The target was a cold-shock protein from Streptomycetaceae: MSYDNKAEGQVKWFNSEKGFGFIAQDSEPDKPLPDVFVHYSAIIVEPGKYRELVDGQRVRFLITRGQKGLQAEEVEPLSKPVQGAHHRH

The starting binder was a nanobody, numbered here sequentially along its chain: QVKLQESGGGLVQPGGSLRLSCASSVPLSNLISVGWYRQAPGKQRELVAGIVNGVYIQYADSVKGRFTISRDDAKNTVFLQMNSLTTEDTAVYYCNAVLVESFDSYDYWGQGTQVTVSS

Modelled complex:
Amino acid sequence: MSYDNKAEGQVKWFNSEKGFGFIAQDSEPDKPLPDVFVHYSAIIVEPGKYRELVDGQRVRFLITRGQKGLQAEEVEPLSKPVQGAHHRH
Amino acid sequence: QVKLQESGGGLVQPGGSLRLSCASSVPLSNLISVGWYRQAPGKQRELVAGIVNGVYIQYADSVKGRFTISRDDAKNTVFLQMNSLTTEDTAVYYCNAVLVESFDSYDYWGQGTQVTVSS
């Protein structure tokens, strides 16, 4: 049973070489929420796909407290990158 | 500004060991990522080992089991212990750190230290 308290947001940036980035949470303009760290190991991908994100990609995720602040887990991409694109280069 | 100073490179025979150090001008807890890259002549720079967010440790496949990254937060220093060296480990080794401010990332690099493995 999945948790219904998942957050949604947009990838602010993701460095594929280093395997991490930050997600900007959806929020009201006058009630900003902190950006959330994401490591590639938390990304849910289909078999055979790279564990990576693209800047601006919509995502759904769980928020936990990591060593340096908020951290995303079970990150589910809600939009797909362009077929054949490699953002590591 | 983050300044990084590598040391510990040199000439060593195959099968030997070296320990590289990287001193940081800021506490390591301020950095989201610290690690080591290397570049051999005619090759692109590659990740050797890294620590991300204080807990995620990664190694290139070619060095797993032979190299160990570690850190000493009291001395603001990152280490790379390199064992069972082969000639294919010959390269300039660079310390890298990533600082995140306002959730934007900034890369900092050391000057590099030469490691030469030859008989």
């Amino acid at each position: 049973m999945s948790y219904d308290n998942k957050a949604e947001g947009q990838v602010k940036w993701f460095n594929s070489e280093k395997g991490f980035g930050f997600i900007a949470q959806d929020s009201e303009p006058d009630k900003p929420l902190p950006d959330v760290f994401v490591h590639y190991s938390a990304i849910i991908v289909e078999p055979g796909k790279y564990r990576e994100l693209v800047d601006g990609q919509r995502v759904r995720f769980l928020i936990t407290r990591g060593q340096k602040g908020l951290q995303a887990e079970e990150v589910e991409p809600l939009s797909k990158p362009v077929q054949g694109a490699h953002h590591r280069h | 500004q983050v300044k990084l100073q590598e040391s510990g490179g040199g000439l060593v025979q195959p099968g030997g060991s070296l320990r590289l150090s990287c001193a940081s001008s800021v506490p390591l807890s301020n950095l989201i990522s610290v690690g080591w890259y290397r570049q051999a002549p005619g090759k692109q720079r590659e990740l050797v080992a890294g620590i991300v967010n204080g807990v995620y440790i990664q190694y290139a496949d070619s060095v797993k089991g032979r190299f160990t990254i570690s850190r000493d937060d009291a001395k603001n220093t990152v280490f790379l212990q390199m064992n069972s060296l082969t000639t294919e480990d010959t390269a300039v080794y660079y310390c890298n750190a990533v600082l995140v401010e306002s959730f934007d990332s900034y890369d900092y690099w050391g000057q590099g230290t030469q490691v030469t493995v030859s008989s």

The site centered on the target's strands, where Trp13, Phe20, Phe22, Phe37 and His39 formed an aromatic patch bordered by Lys12, Lys18 and Lys68. The binder covered it with residues from all three CDR loops, while its Asp104 and Asp107 formed salt bridges with Lys12 and Lys18. Nothing described here was made or assayed, and all structures and binding effects were computed. Each design was built from, and compared with, the best so far, called the working design.

Ser29Trp, Tyr56Ile and Asp107Ser together seemed to leave predicted affinity lower. The binder's Ser29 had made a backbone hydrogen bond to the target's Lys68, Tyr56 had lain against Phe37 and His39 and bonded to Gln71, and Asp107 had paired with Lys18. The variant could not be placed reliably. Losing the hydroxyl or the charge may have mattered, but no mutation was isolated.

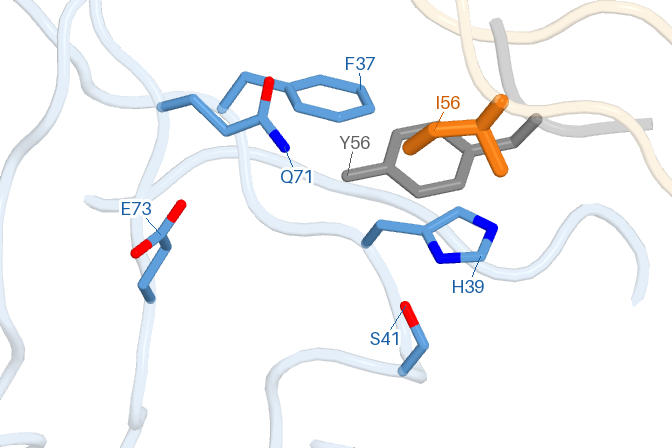
Tyr56Ile is shown near Phe37, His39 and Gln71, with the old side chain gray, the new one orange and target residues blue. The close-ups each come from a single predicted structure, whose polar contacts are dashed; the text goes by what most predictions agree on, which may be fewer bonds.

The design with Ser29Thr, Ile32Leu and Val52Trp was predicted to bind far less tightly than the working design. Ile32 in CDR1 and Val52 in CDR2 had both rested on the target's Phe20 and Phe37. Tryptophan may have been too large for that shared space, although the model gave no dependable complex and the other mutations could have contributed.

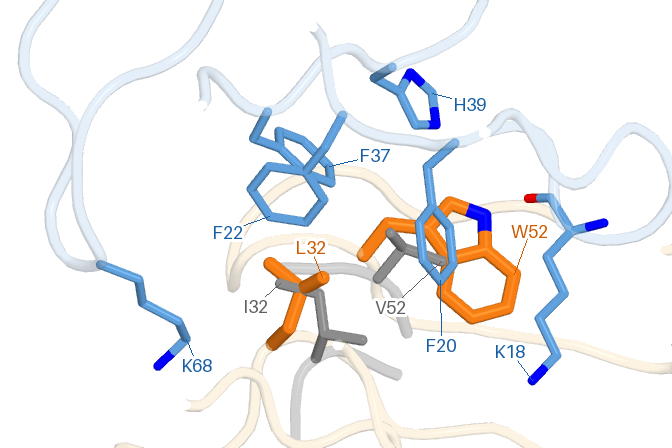
Val52Trp and Ile32Leu are shown with the target's Phe20, Phe22 and Phe37.

With Val52Lys alone, the modelled grip on the target loosened. The binding position was again uncertain. A long, charged side chain was probably a poor substitute for a compact hydrophobic one against the target's phenylalanines, so valine stayed.

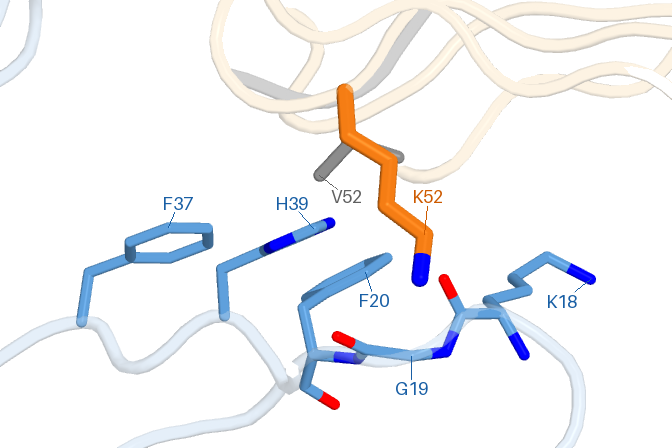
Val52Lys, laid onto the earlier design's pose, is shown near the target's Phe20, Phe37 and His39.

The predicted consequence of Val100Tyr was strengthened binding. In CDR3, valine had touched the target's Trp13 and Phe22, whereas tyrosine met Phe22 and reached Asp35 with a hydrogen bond. Elsewhere, the binder's Ile32 gained Phe22 and Lys68, Leu47 gained Glu17, and Phe103 lost its packing against Lys12. A ring with a polar tip plausibly suited this boundary between aromatic and acidic surface. Tyr100 entered the working design.

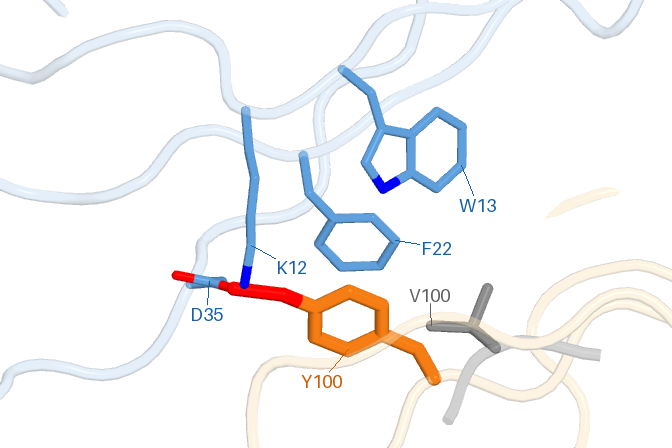
Val100Tyr is shown with the target's Trp13, Phe22 and Asp35.

Ser33Phe appeared to raise the computed affinity. Serine in CDR1 had touched only the target's Phe20, but phenylalanine also lay against Lys18, whose long hydrocarbon stem can pack on a ring. The binder's framework Tyr37 gained packing with Glu17 and Lys18 and a hydrogen bond to Glu17. Fuller coverage here apparently outweighed the loss of Ile32's new contacts and Tyr100's hydrogen bond. Phe33 was kept.

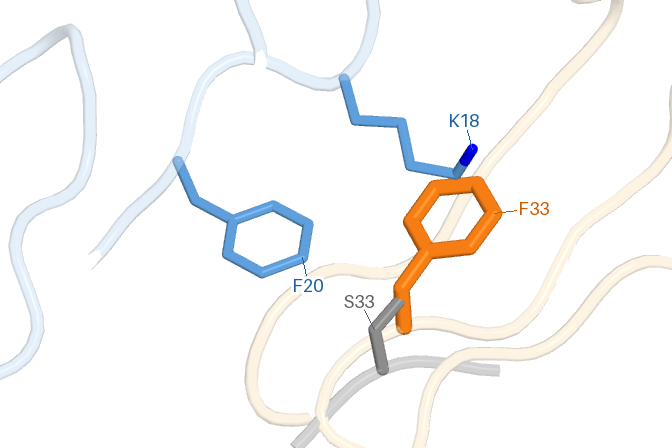
Ser33Phe is shown beside the target's Lys18 and Phe20.

The Ile32Tyr variant was expected to bind about as tightly as the working design. Tyrosine retained the target's Phe20 and Phe37 and added Phe22 and Lys68. However, the binder's Tyr100 lost Lys68 and Ser105 lost Trp13, so contact may simply have been redistributed. Isoleucine remained.

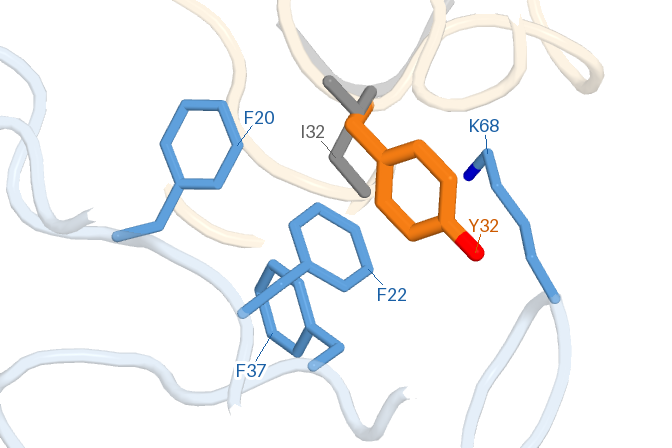
Ile32Tyr is shown among the target's Phe20, Phe22, Phe37 and Lys68.

With Leu31His, Phe33Leu and Asp104Ser, the predicted grip loosened sharply. Leu31 had bonded to the target's Lys68 through its backbone, Phe33 had covered Lys18 and Phe20, and Asp104 had by then only grazed Trp13. No trustworthy arrangement emerged for the variant. Removal of the ring was a reasonable suspect, but its share of the loss was unknown.

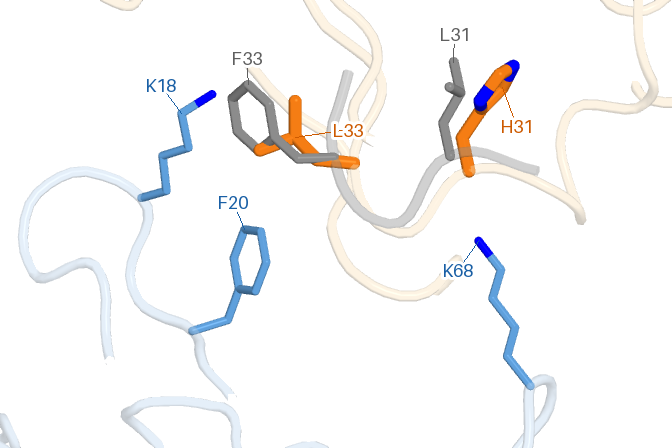
Phe33Leu and Leu31His are shown with the target's Lys18, Phe20 and Lys68.

The reversal Tyr100Val resulted in preserved binding in the model. Tyrosine, here lying against the target's Phe22 and Lys68, gave way to valine against Trp13 and Phe22. Its earlier advantage was no longer evident with Phe33 present, a reminder that a mutation's value can depend on the surrounding sequence. The working design retained Tyr100.

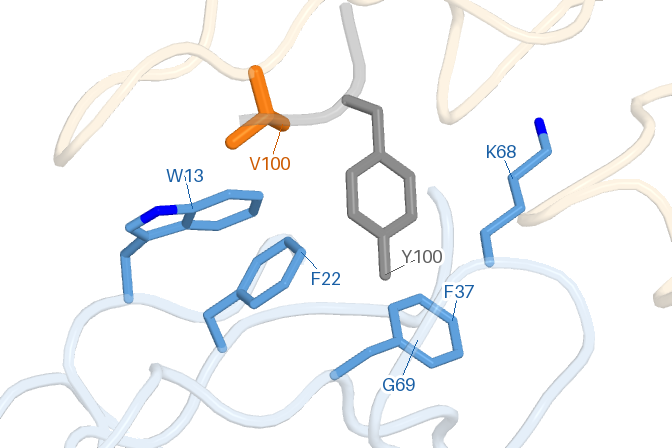
Tyr100Val is shown near the target's Trp13, Phe22 and Lys68.

Val52Leu seemed to leave predicted affinity much lower. Valine had nestled against the target's Phe20, Phe37 and His39, while the leucine variant had no well-defined placement. Leucine is also hydrophobic, but is longer and branches farther from the backbone. Taken with the lysine and tryptophan designs, this suggested a position with little spare room.

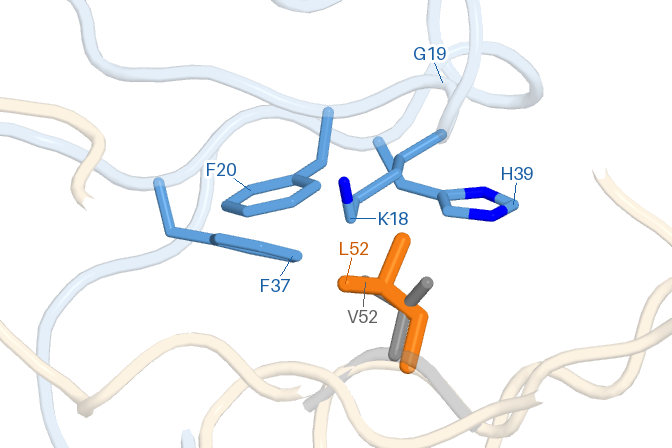
Val52Leu is shown near the target's Phe20, Phe37 and His39.

The design combining Phe33Leu, Asp104Asn and Asp107Gly was computed to bind far less tightly than the working design. Leucine still touched the target's Lys18 and Phe20, and asparagine brushed Trp13 as aspartate had. Glycine, however, gave up the salt bridge to Lys18, and the binder's Tyr37 lost its hydrogen bond to the same lysine. New CDR3 contacts with Trp13 and Asn15 did not compensate. Poorer engagement of Lys18 was a likely cause, though the mutations were not separated.

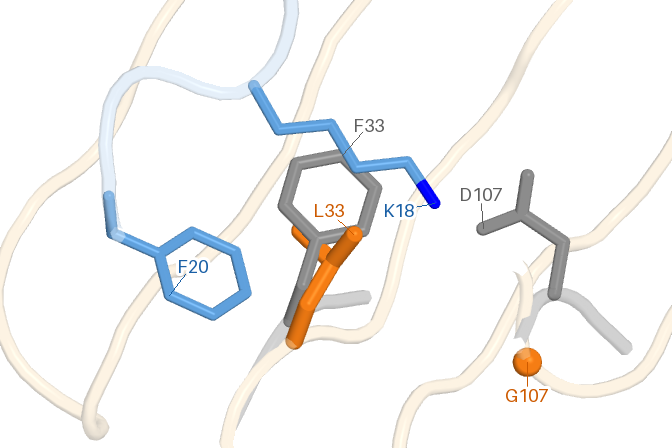
Phe33Leu and Asp107Gly are shown with the target's Lys18 and Phe20.

With Gly54Asp, the modelled grip tightened. Glycine in CDR2 had made no lasting contact, but aspartate formed a salt bridge with the target's Lys68, and the neighboring Val55 settled against Gln67. The gain probably came from giving a lysine at the edge of the site an acidic partner. Asp54 joined the working design.

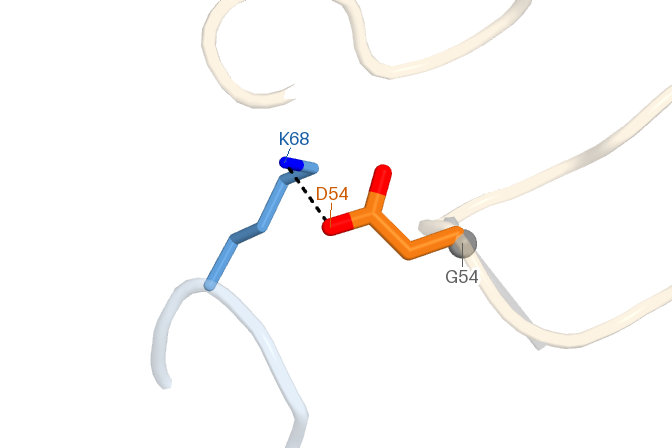
Gly54Asp is shown beside the target's Lys68.

The expected consequence of Phe103Tyr was unchanged binding. Both CDR3 residues packed against the target's Asp35 and made a backbone hydrogen bond to Lys12. The added hydroxyl found no evident partner, and the mutation was not adopted.

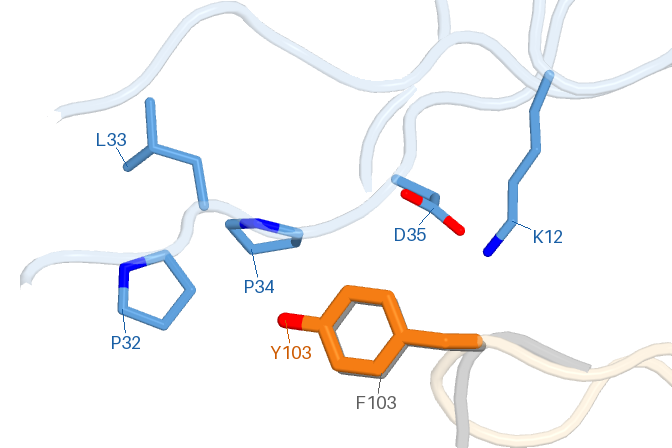
Phe103Tyr is shown near the target's Lys12, Pro34 and Asp35.

Gln58Asn, Tyr100Val and Phe103Tyr together appeared to leave predicted affinity where it was. In CDR2, Gln58 had touched the target's Lys18 and bonded to the backbone of Glu17, whereas asparagine bonded to Tyr40. Valine at 100 kept Phe22 but gave up Trp13 and Asp35. Tyr103 spread across Phe22, Pro34 and Asp35, and its backbone bond moved from Lys12 to Trp13. The binder's Asp104 also regained Lys12. Gains and losses may have cancelled, and the working design stood.

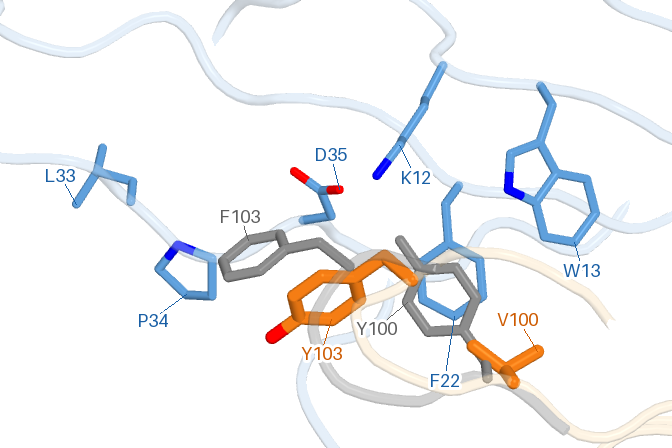
Phe103Tyr and Tyr100Val are shown with the target's Trp13, Phe22, Pro34 and Asp35.

The Phe33Ser variant was predicted to bind much less tightly than the working design. Serine kept the target's Phe20 but lost Lys18, while the binder's Tyr37 let go of Glu17 and Val55 left Gln67. Unlike the reversal at position 100, this one indicated a continuing need for the ring, perhaps partly to support neighboring contacts.

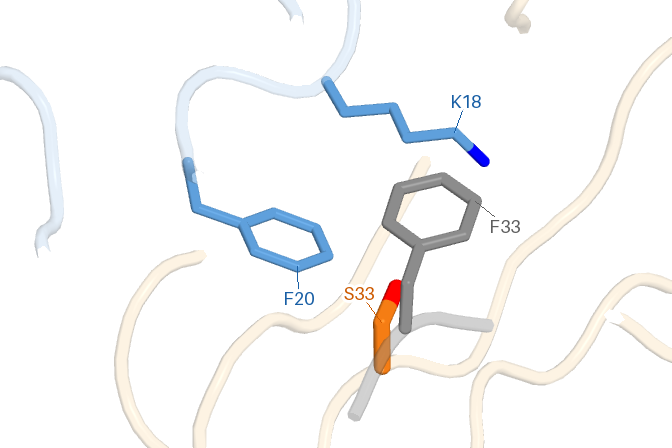
Phe33Ser is shown beside the target's Lys18 and Phe20.

With Ile32Tyr, now alongside Asp54, the computed grip neither tightened nor loosened. Isoleucine already reached the target's Phe20, Phe22, Phe37 and Lys68 in this background. Tyrosine touched the same residues, so its extra bulk apparently offered nothing, and it was set aside.

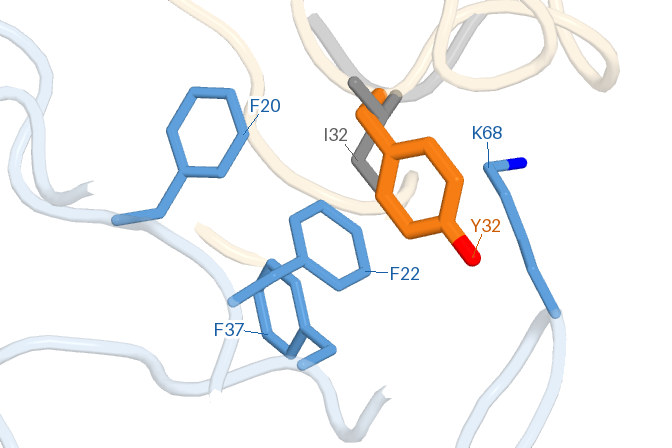
Ile32Tyr is shown with the target's Phe20, Phe22, Phe37 and Lys68.

The modelled result of Ser29Leu, Asn30Ala and Val55Asn was preserved binding. The binder's residue 29 kept its backbone bond to the target's Lys68, residue 30 still only skimmed that lysine, and residue 55 stayed against Gln67. Backbone bonds and marginal contacts often tolerate different side chains, which could explain the outcome. None of these mutations was carried forward.

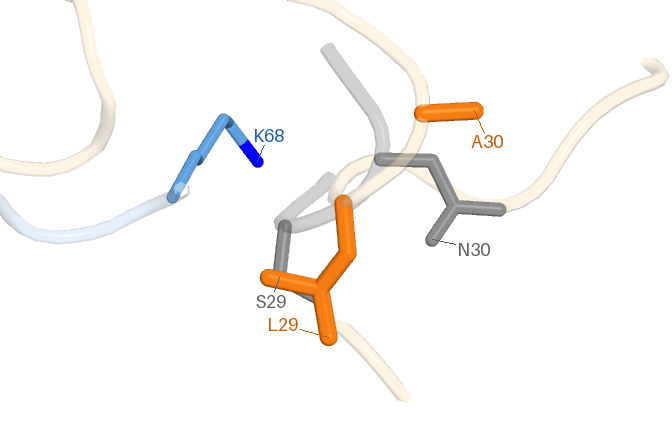
Ser29Leu and Asn30Ala are shown near the target's Lys68.

Tyr100Val, Phe103Tyr and Ser105Pro together seemed to leave predicted affinity higher. Val100 again kept only the target's Phe22, while Tyr103 covered Phe22, Pro34 and Asp35 and bonded through its backbone to Trp13. Asp104 paired with Lys12, and Val55 lost Gln67. Proline replaced serine against Trp13, where its ring may have packed well and stiffened CDR3. The earlier neutral design with Val100 and Tyr103 had also carried Gln58Asn, so proline could not be given sole credit. All three mutations were adopted.

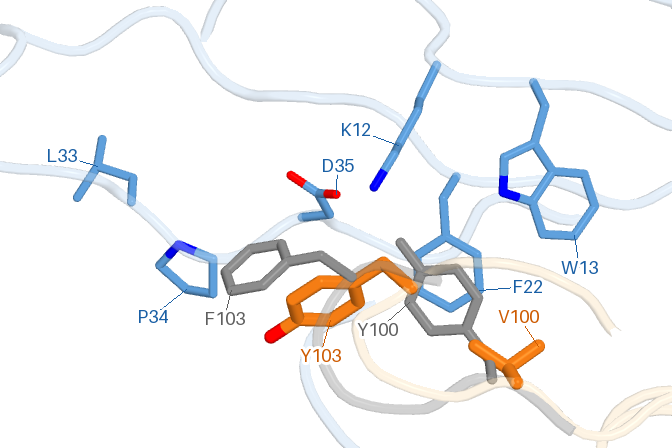
Phe103Tyr and Tyr100Val are shown among the target's Lys12, Trp13, Phe22, Pro34 and Asp35.

This design was the best overall, with a confidently modelled interface and far stronger predicted binding than the start. It carried Ser33Phe, Gly54Asp, Phe103Tyr and Ser105Pro, with position 100 back at valine: QVKLQESGGGLVQPGGSLRLSCASSVPLSNLIFVGWYRQAPGKQRELVAGIVNDVYIQYADSVKGRFTISRDDAKNTVFLQMNSLTTEDTAVYYCNAVLVESYDPYDYWGQGTQVTVSS

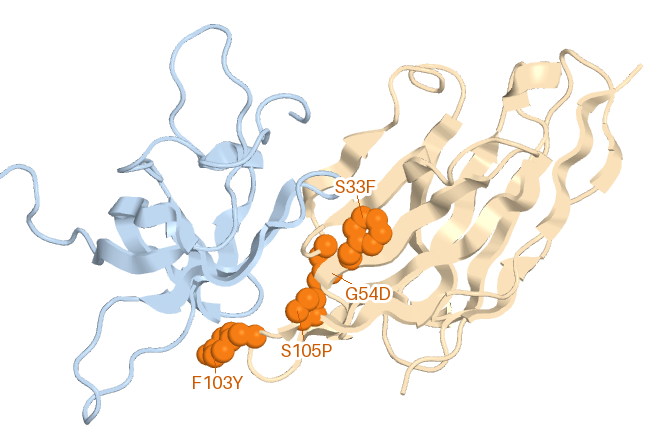
The whole final complex is shown with the target pale blue, the binder pale orange and side chains that differ from the start as orange spheres.

Overall, the predictions favored close hydrophobic coverage of the target's aromatic patch, ringed by acidic partners for its lysines. On the binder, that meant phenylalanine at 33 over Lys18 and Phe20, compact valine at 52 against Phe20, Phe37 and His39, and isoleucine or tyrosine at 32. Asp54 served Lys68, Asp104 served Lys12, and Asp107 and Tyr37 shared Lys18, although only Asp54 was tested alone. Tyr56 lay against His39 and bonded to Gln71. In CDR3, Val100, Tyr103 and Pro105 were favored as a set over Trp13, Phe22, Pro34 and Asp35, while positions 29, 30 and 55 appeared permissive. The models argued against lengthening or charging residue 52, giving up the ring at 33, and combinations that stripped Lys18 of its acidic partner.